Swapping side chains on a nanobody against a Vampirovibrio DUF2203 protein

The target is a DUF2203 domain-containing protein from Vampirovibrio: MTAYEFNKFFALEEAVEELPWVVGQLKQAHAEMRELRDAAILSKRLVLARQNSGRKTTDAEVVALQERFEAFEEAVAAWVDKFGQQGIILRDVDAGLIDFPYRAESTGEVYLLCWRLNEDGIFYFHGVNEGFAGRHPITLLPD

The starting nanobody, numbered sequentially like the target, is: DVQLVESGGGLVQPGGSLRLSCAASESFLALYAMAWYRQGPGEQRELVAVIDLGNNTNYADSVKGRFTISRDNAKNMVYLLMSNLRPEDTAVYYCNRLDLDPWGQGTQVTVSS

Structure prediction before any mutation:
């Protein structure tokens, strides 16, 4: 079984046209994740403070903490799904690391157009089995 | 900042198995694609396996069918189950956020008769 099945392949210029949308989605994801993370940390602090005062943590407090971590996981899944519906691969929410599938017409080989938040365009690509540091200049992208 | 600690390496005979672990401290692993890399003697570090945010996996051709990457986000752990090990699998193994700084110390795997 192949490791990946891609629902869309992008031309380079097509992927570049998606960047404003990607940036907008990442900003929303960052804001939502920050709020959920802060809420989970606060809930944990409140539980610890009650335990340190000698008071017993209630079942409701345990459930509330679990629900906050579950909400965090659900939000991540929703963002992955939203990018995936556009054929875009979300690799790292905090770093804003994004891959766009690309297929070279000359060979049929699949590459990933690589973009990281705050890069001014798509200047790198890598093979399916390569990581961020193994990126190649886009000028070497097979046609 | 994420800190990564690899463990589970050791000396094993050809055909043997090992399970590598990667503990990620102070993180929410659900936010990251995670990967295992390895670096053999005199070689460049190479990508071995990836698990993405949707838990889809990808493997280098040299390890397909023999290695399995997995993770437990609740425990902040990433794993590499290695089976049917060969001498060429000898390397220091690292886990990482898809080739981003920082890196851990790695764990040595040695496959020798």
């Amino acid at each position: 079984m192949t490791a990946y099945e891609f629902n869309k392949f992008f031309a380079l210029e097509e992927a570049v046209e998606e960047l404003p949308w990607v940036v907008g989605q990442l900003k929303q994801a960052h804001a939502e994740m920050r709020e959920l993370r802060d809420a989970a940390i606060l809930s944990k602090r409140l539980v610890l403070a009650r335990q340190n005062s000698g008071r017993k943590t209630t079942d409701a407090e345990v459930v509330a903490l679990q629900e906050r971590f579950e909400a965090f996981e659900e939000a991540v899944a929703a963002w992955v799904d939203k990018f995936g519906q556009q054929g875009i691969i979300l690799r790292d929410v905090d770093a804003g690391l994004i891959d766009f599938p690309y297929r070279a017409e000359s060979t049929g080989e699949v590459y990933l157009l690589c973009w990281r938040l705050n890069e001014d365009g798509i200047f790198y690509f890598h093979g399916v089995n390569e990581g961020f540091a193994g990126r190649h200049p886009i000028t070497l992208l097979p046609d | 900042d994420v800190q990564l600690v690899e463990s589970g390496g050791g000396l094993v005979q050809p055909g043997g198995s090992l399970r590598l672990s990667c503990a990620a401290s102070e993180s929410f692993l659900a936010l990251y694609a995670m990967a295992w890399y390895r670096q053999g003697p005199g070689e460049q570090r190479e990508l071995v396996a990836v698990i993405d945010l949707g838990n889809n996996t990808n493997y280098a051709d040299s390890v397909k069918g023999r290695f399995t990457i997995s993770r437990d986000n609740a425990k902040n752990m990433v794993y590499l189950l290695m089976s049917n090990l060969r001498p060429e699998d000898t390397a220091v193994y690292y886990c990482n956020r898809l080739d981003l700084d920082p890196w851990g110390q790695g764990t040595q795997v040695t496959v020798s008769s």

Every structure and binding outcome here is predicted by computation, and none is measured.

Round 1 swaps Leu31 to Phe in CDR1, and predicted affinity is far lower. The leucine nestles against the target's Met33, Phe72 and Val93, and its backbone hydrogen-bonds to that of Val93. With phenylalanine, no reliable binding mode emerges. The ring is also hydrophobic, but may be too bulky for this spot. The starting design remains the incumbent, the best so far and the base for the next swap.

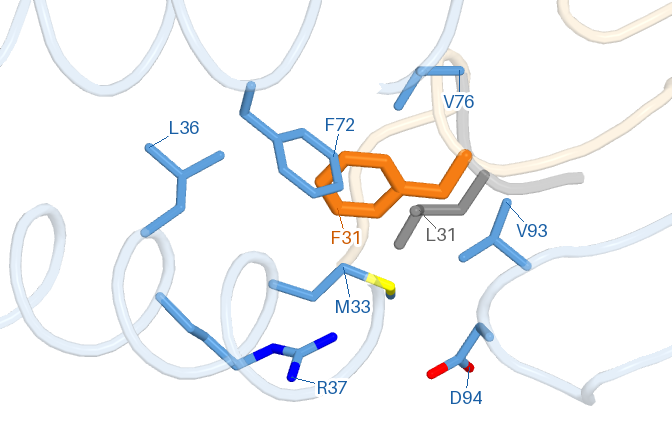
Leu31 to Phe near the target's Met33, Phe72 and Val93, with the old side chain gray, the new one orange and target residues blue. The close-ups each come from a single predicted structure, whose polar contacts are dashed; only those that persist from model to model count as bonds in the text.

Round 2 changes Leu53 to Tyr in CDR2, giving a much poorer predicted binder. Leu53 lies between the target's helix, at Val76 and Val80, and its strand, at Leu90 and Arg91. The variant cannot be placed on the target with confidence, perhaps because a rigid, polar-tipped ring fits badly in this largely nonpolar space.

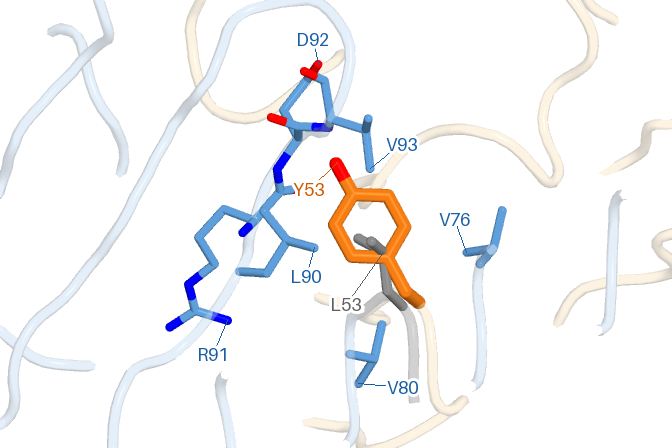
Leu53 to Tyr, laid onto the earlier design's pose, by the target's Val76, Val80, Leu90 and Arg91.

In round 3, Asp52 to Gly in CDR2 is expected to make a weaker binder. The aspartate only grazes the target's Tyr4 and Arg91, and glycine makes no lasting contact. Hydrogen bonds also disappear elsewhere, from the binder's Tyr32 to the target's Asp94 and from the binder's Asp99 to the target's Gly134 backbone. Glycine may loosen the loop, so even a residue with little contact can matter.

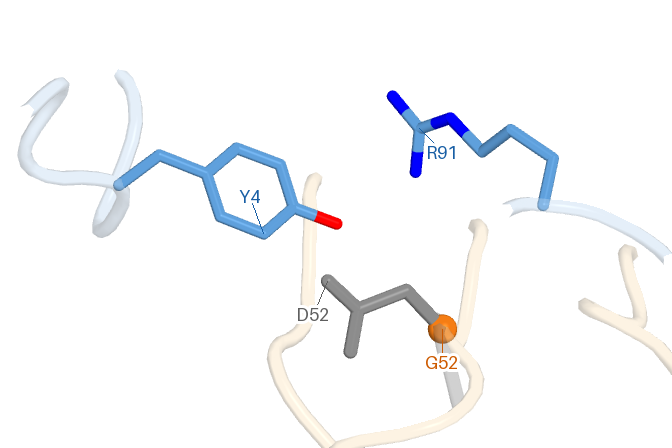
Asp52 to Gly beside the target's Tyr4 and Arg91.

Round 4 combines Tyr32 to Trp in CDR1, Thr57 to His in CDR2 and Leu98 to Val in CDR3. Predicted affinity is about unchanged. Trp32 keeps the tyrosine's contact with the target's Asp92 and its hydrogen bond to Asp94, but no longer packs against the latter. Position 57 stays peripheral. Val98 gives up leucine's packing on the target's Arg91 and makes a backbone hydrogen bond with Phe132. Gains and losses may cancel, and the incumbent stays.

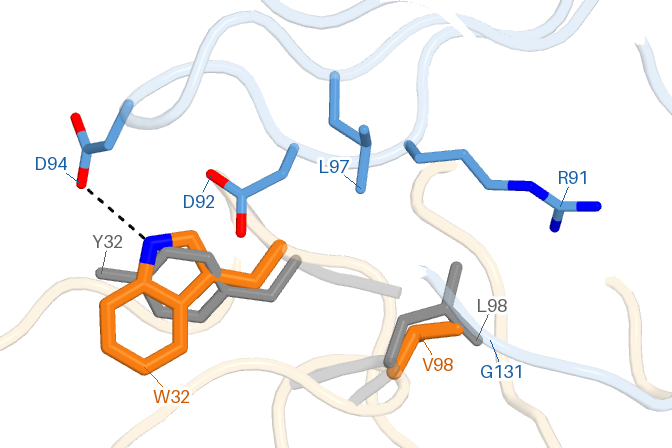
Tyr32 to Trp and Leu98 to Val near the target's Arg91, Asp92 and Asp94.

Round 5 brings Phe28 to Lys in CDR1, Gly54 to Trp in CDR2 and Leu100 to Arg in CDR3. The result is expected to be a much weaker binder. In the incumbent, Phe28 rests on the target's Arg37, Phe69 and Phe72, Gly54 skims Val80, and Leu100 leans on Phe132. The variant finds no dependable pose. Lysine could be repelled by Arg37, or tryptophan could lack room, but the round cannot separate the causes.

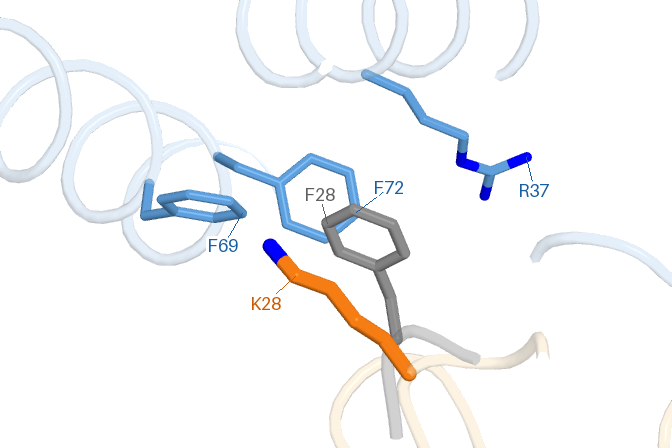
Phe28 to Lys, laid onto the earlier design's pose, by the target's Arg37, Phe69 and Phe72.

Round 6 tries Leu31 to Arg, and predicted affinity drops steeply. Arginine keeps the contact with the target's Phe72 and the backbone bond to Val93, and adds a salt bridge to Asp94. However, it loses the packing on Met33 and Val93 and brings positive charge close to the target's Arg37. The new ion pair apparently cannot repay those costs.

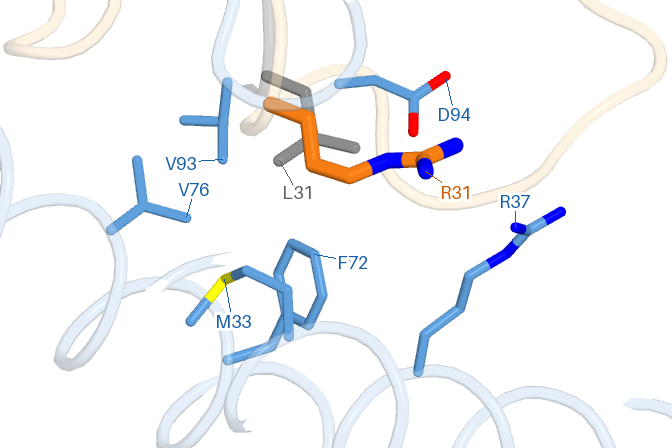
Leu31 to Arg among the target's Met33, Arg37, Phe72, Val93 and Asp94.

Round 7 makes the Leu100 to Arg swap alone, and it is a better predicted binder. Arginine still rests on the target's Phe132 and now also packs against Asp92 and forms a salt bridge with it. Its long stem and charged tip seem to suit an aromatic ring with an acid nearby, despite the like charge of the target's Arg116. The binder's Arg97 loses its own bridge to Asp92, and its Tyr32 lets go of Asp94. This design becomes the incumbent, and the setback in round 5 now points toward the other swaps made there.

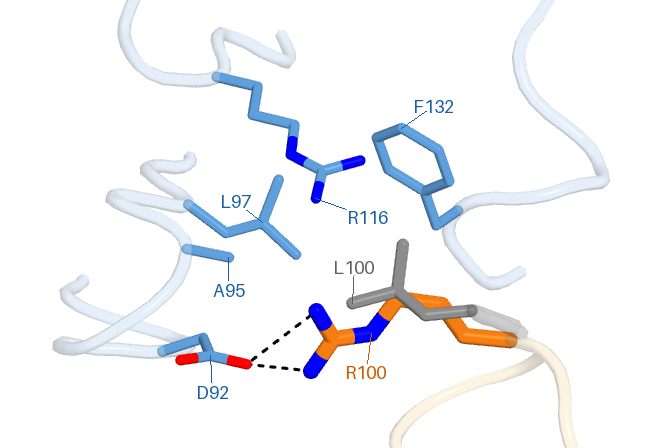
Leu100 to Arg near the target's Asp92, Arg116 and Phe132.

Round 8 swaps Leu53 to Ile, which is expected to bind far more weakly. Isoleucine keeps the target's Val80, Leu90 and Arg91 but trades Val76 for Asp92. The whole nanobody shifts, and its framework residue Leu47 comes away from the target's Asn129. The two side chains are isomers, so shape is the likely cause: isoleucine branches right next to the backbone.

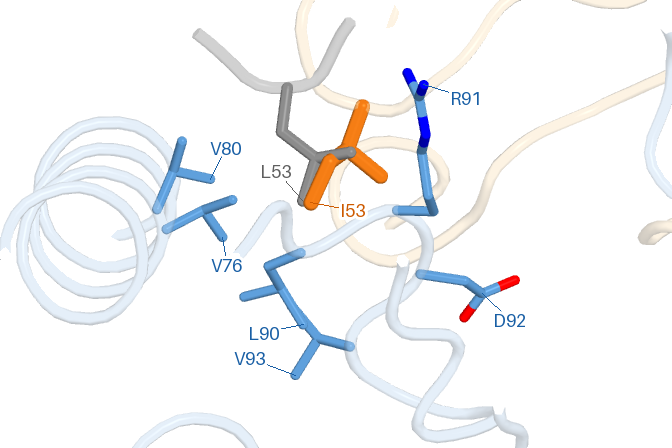
Leu53 to Ile among the target's Val76, Val80, Leu90, Arg91 and Asp92.

In round 9, Leu98 to Val on its own yields a far poorer predicted binder. The incumbent's Leu98 packs on the target's Arg91 and shares a backbone hydrogen bond with Phe132, whereas the variant has no trustworthy pose. Valine was tolerated in round 4, alongside Trp32, His57 and Leu100, so the cost of shortening this side chain appears to depend on the rest of the binder.

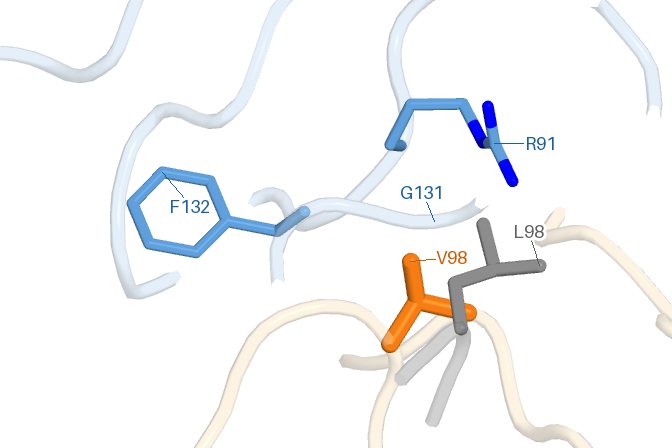
Leu98 to Val beside the target's Arg91, Gly131 and Phe132.

Round 10 changes Phe28 to Leu, and predicted affinity is higher. In the incumbent, phenylalanine touches the target's Arg37, Ala40, Ile41 and Phe72. Leucine holds all of these and reaches Lys44, which the binder's framework Asn76 now meets too. A smaller nonpolar side chain may settle more easily against this helical surface. The design with Leu28 and Arg100 is the new incumbent.

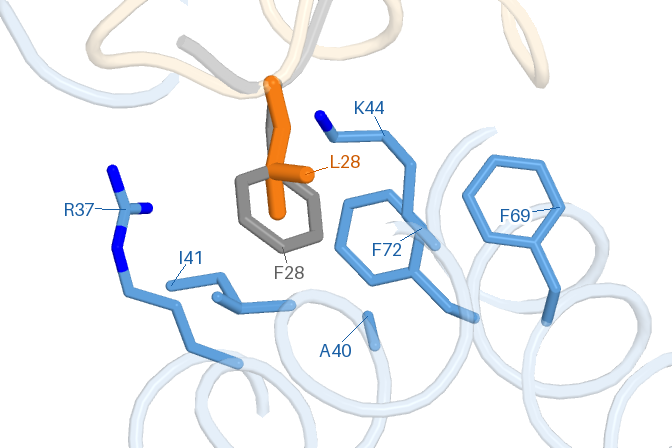
Phe28 to Leu against the target's Arg37, Ala40, Ile41, Lys44 and Phe72.

Round 11 swaps Arg100 to Leu, producing a poorer predicted binder. Leucine retains the target's Phe132 but has neither arginine's packing nor its salt bridge at Asp92. The binder's Arg97 regains its bridge to that aspartate, evidently without making up the difference. In this setting, as in round 7, arginine is favored, and it stays.

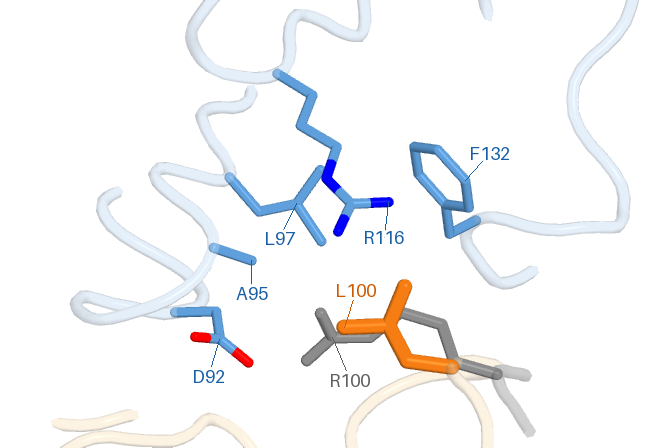
Arg100 to Leu near the target's Asp92, Leu97 and Phe132.

Round 12 tests Asn58 to Tyr in CDR2, with essentially no change in predicted affinity. Asparagine touches the target's Met1, and tyrosine extends that contact to Glu5. Elsewhere the binder gains some contacts and loses others, including that of its Ala33 with the target's Arg91. Extra contact with the possibly mobile start of the target chain seems to be worth little, and the swap is not kept.

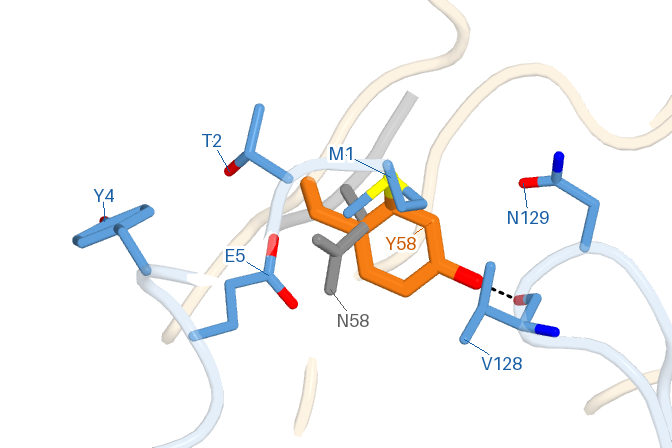
Asn58 to Tyr by the target's Met1, Tyr4, Glu5 and Asn129.

Round 13 joins Leu31 to Ile, Tyr32 to His and Gly54 to Thr. Predicted affinity is much lower. Ile31 preserves leucine's contacts and adds the target's Asp94, His32 lies on Asp92 as tyrosine did, and Thr54 presses on Val80, which glycine only brushed. The contacts do not explain the loss, and no single swap can be blamed.

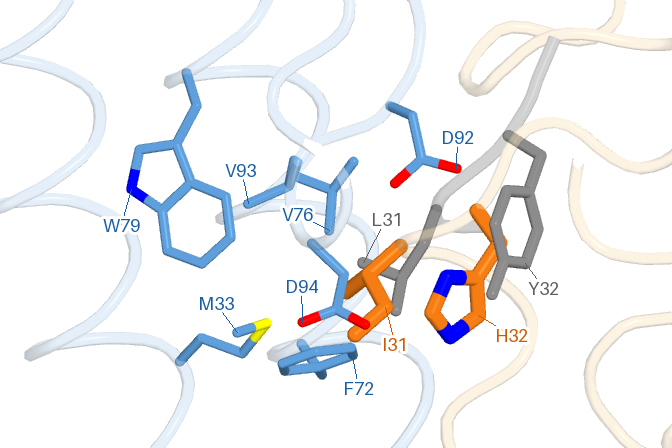
Leu31 to Ile and Tyr32 to His near the target's Met33, Phe72, Asp92, Val93 and Asp94.

Round 14 makes Leu31 to Val, Tyr32 to Lys and Asn58 to Trp, and the variant is expected to be a far weaker binder. No convincing pose remains to replace the incumbent's contacts: Leu31 with the target's Met33, Phe72 and Val93, Tyr32 with Asp92, and Asn58 with Met1. Valine may underfill the space that leucine occupies, though either of the other swaps could be responsible.

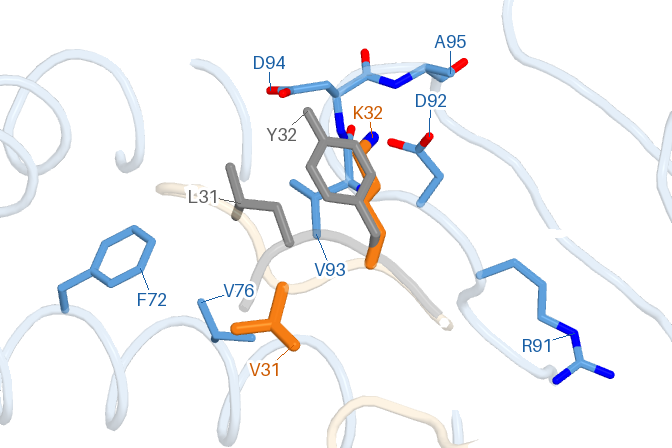
Leu31 to Val and Tyr32 to Lys, laid onto the earlier design's pose, by the target's Phe72, Asp92, Val93 and Asp94.

In round 15, Leu53 to Met gives a comparable predicted binder. Methionine keeps the target's Val80, Leu90 and Arg91 and also reaches Val76 and Asp92. Being flexible and unbranched, it can probably adapt to a space that suits neither tyrosine nor isoleucine. The wider contact brings no clear benefit, so the incumbent keeps Leu53.

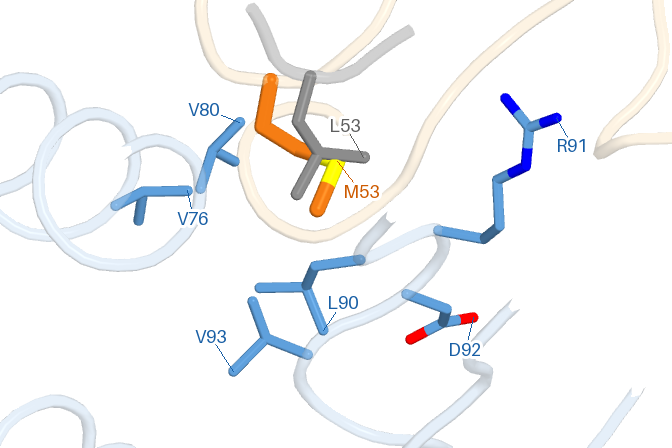
Leu53 to Met among the target's Val76, Val80, Leu90, Arg91 and Asp92.

Round 16 swaps Asp99 to Tyr in CDR3, and predicted affinity falls sharply. Aspartate sits against the target's Gly131 and Ala133 and hydrogen-bonds to the backbone at Ala133 and Gly134. Tyrosine lies on His126, Gly131 and Phe132 and makes neither bond, while the binder's Leu98 loses its backbone bond to Phe132. The large ring probably upsets the close fit between CDR3 and this target loop.

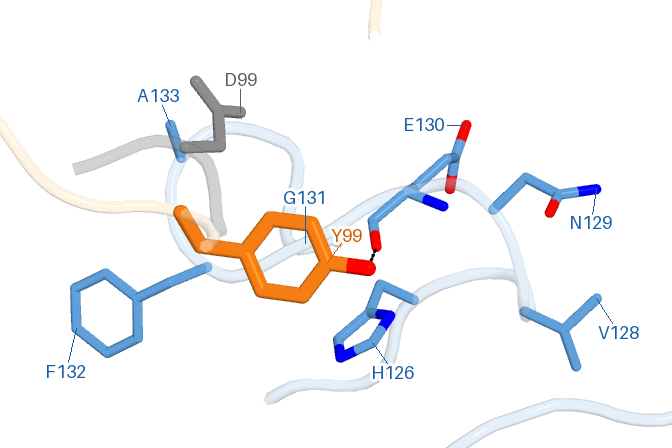
Asp99 to Tyr along the target's His126, Gly131, Phe132 and Ala133.

Round 17 combines Leu28 to Pro, Arg100 to Leu and, in CDR3, Asp101 to Gly. This is expected to be a stronger binder. Pro28 keeps the target's Arg37, Ala40 and Phe72 while releasing Ile41 and Lys44, and the binder's Ser27 gains a hydrogen bond to Arg37. Leu100 gives up the salt bridge but packs on the target's Asp92, Leu97 and Phe132. Position 101 has no stable contact before or after, and the binder's Asp99 loses its hydrogen bonds to the target loop.

Proline may steady CDR1, and glycine may let CDR3 settle differently. Since Arg100 to Leu alone lowered predicted affinity, the gain likely depends on one or both of them, but neither is tested by itself. All three swaps are kept.

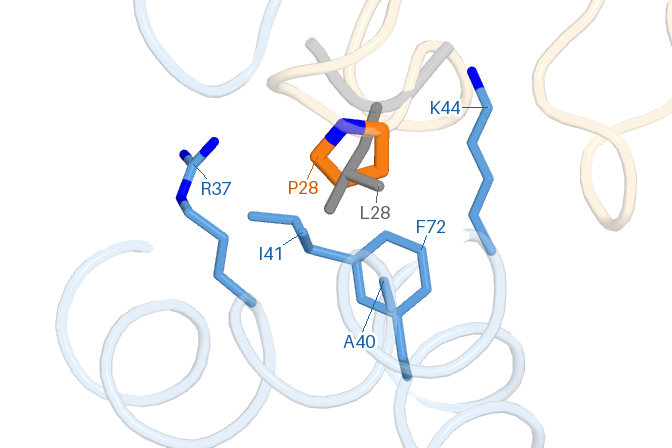
Leu28 to Pro against the target's Arg37, Ala40, Ile41, Lys44 and Phe72.

That design is the best overall, a far better predicted binder than the start, with a confidently modelled interface. It differs from the start only at Pro28 and Gly101: DVQLVESGGGLVQPGGSLRLSCAASESPLALYAMAWYRQGPGEQRELVAVIDLGNNTNYADSVKGRFTISRDNAKNMVYLLMSNLRPEDTAVYYCNRLDLGPWGQGTQVTVSS

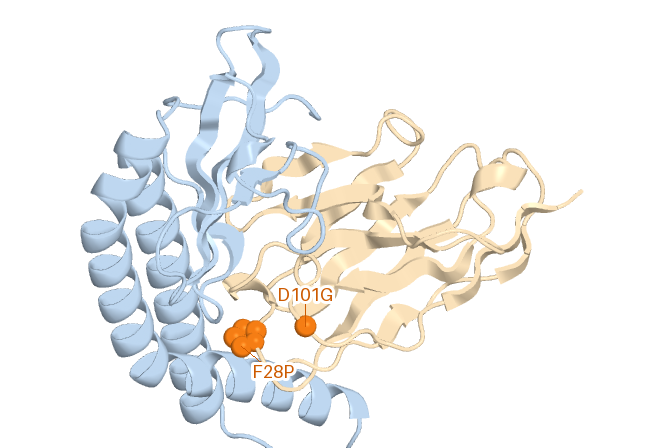
The final complex, with the target pale blue, the binder pale orange and the side chains that differ from the start as orange spheres.

Against this target, the predictions favor well-fitted nonpolar side chains around a set of backbone hydrogen bonds. Those bonds run from the binder's Leu31, Ala33 and Leu98 to the target's Val93, Arg91 and Phe132. Binder position 31 does best with leucine against the target's Met33, Phe72 and Val93. Position 53 takes leucine or methionine against Val80, Leu90 and Arg91. Position 28 favors a compact nonpolar residue on Arg37, Ala40 and Phe72, either leucine or, together with Gly101, proline.

The target's acidic Asp92 and Asp94 are met by the binder's Arg97 and Tyr32. In CDR3, the predictions support keeping Leu98 and the small Asp99. Position 100 should cover the target's Phe132 and reach Asp92, which arginine does with a salt bridge and leucine does by packing when Pro28 and Gly101 are present.

The predictions argue against an aromatic ring or a positive charge at binder position 31, tyrosine or isoleucine at 53, tyrosine at 99 and glycine at 52. Valine at 98 is risky. Added contacts alone are a poor guide here, since several designs gain them with no rise in predicted affinity.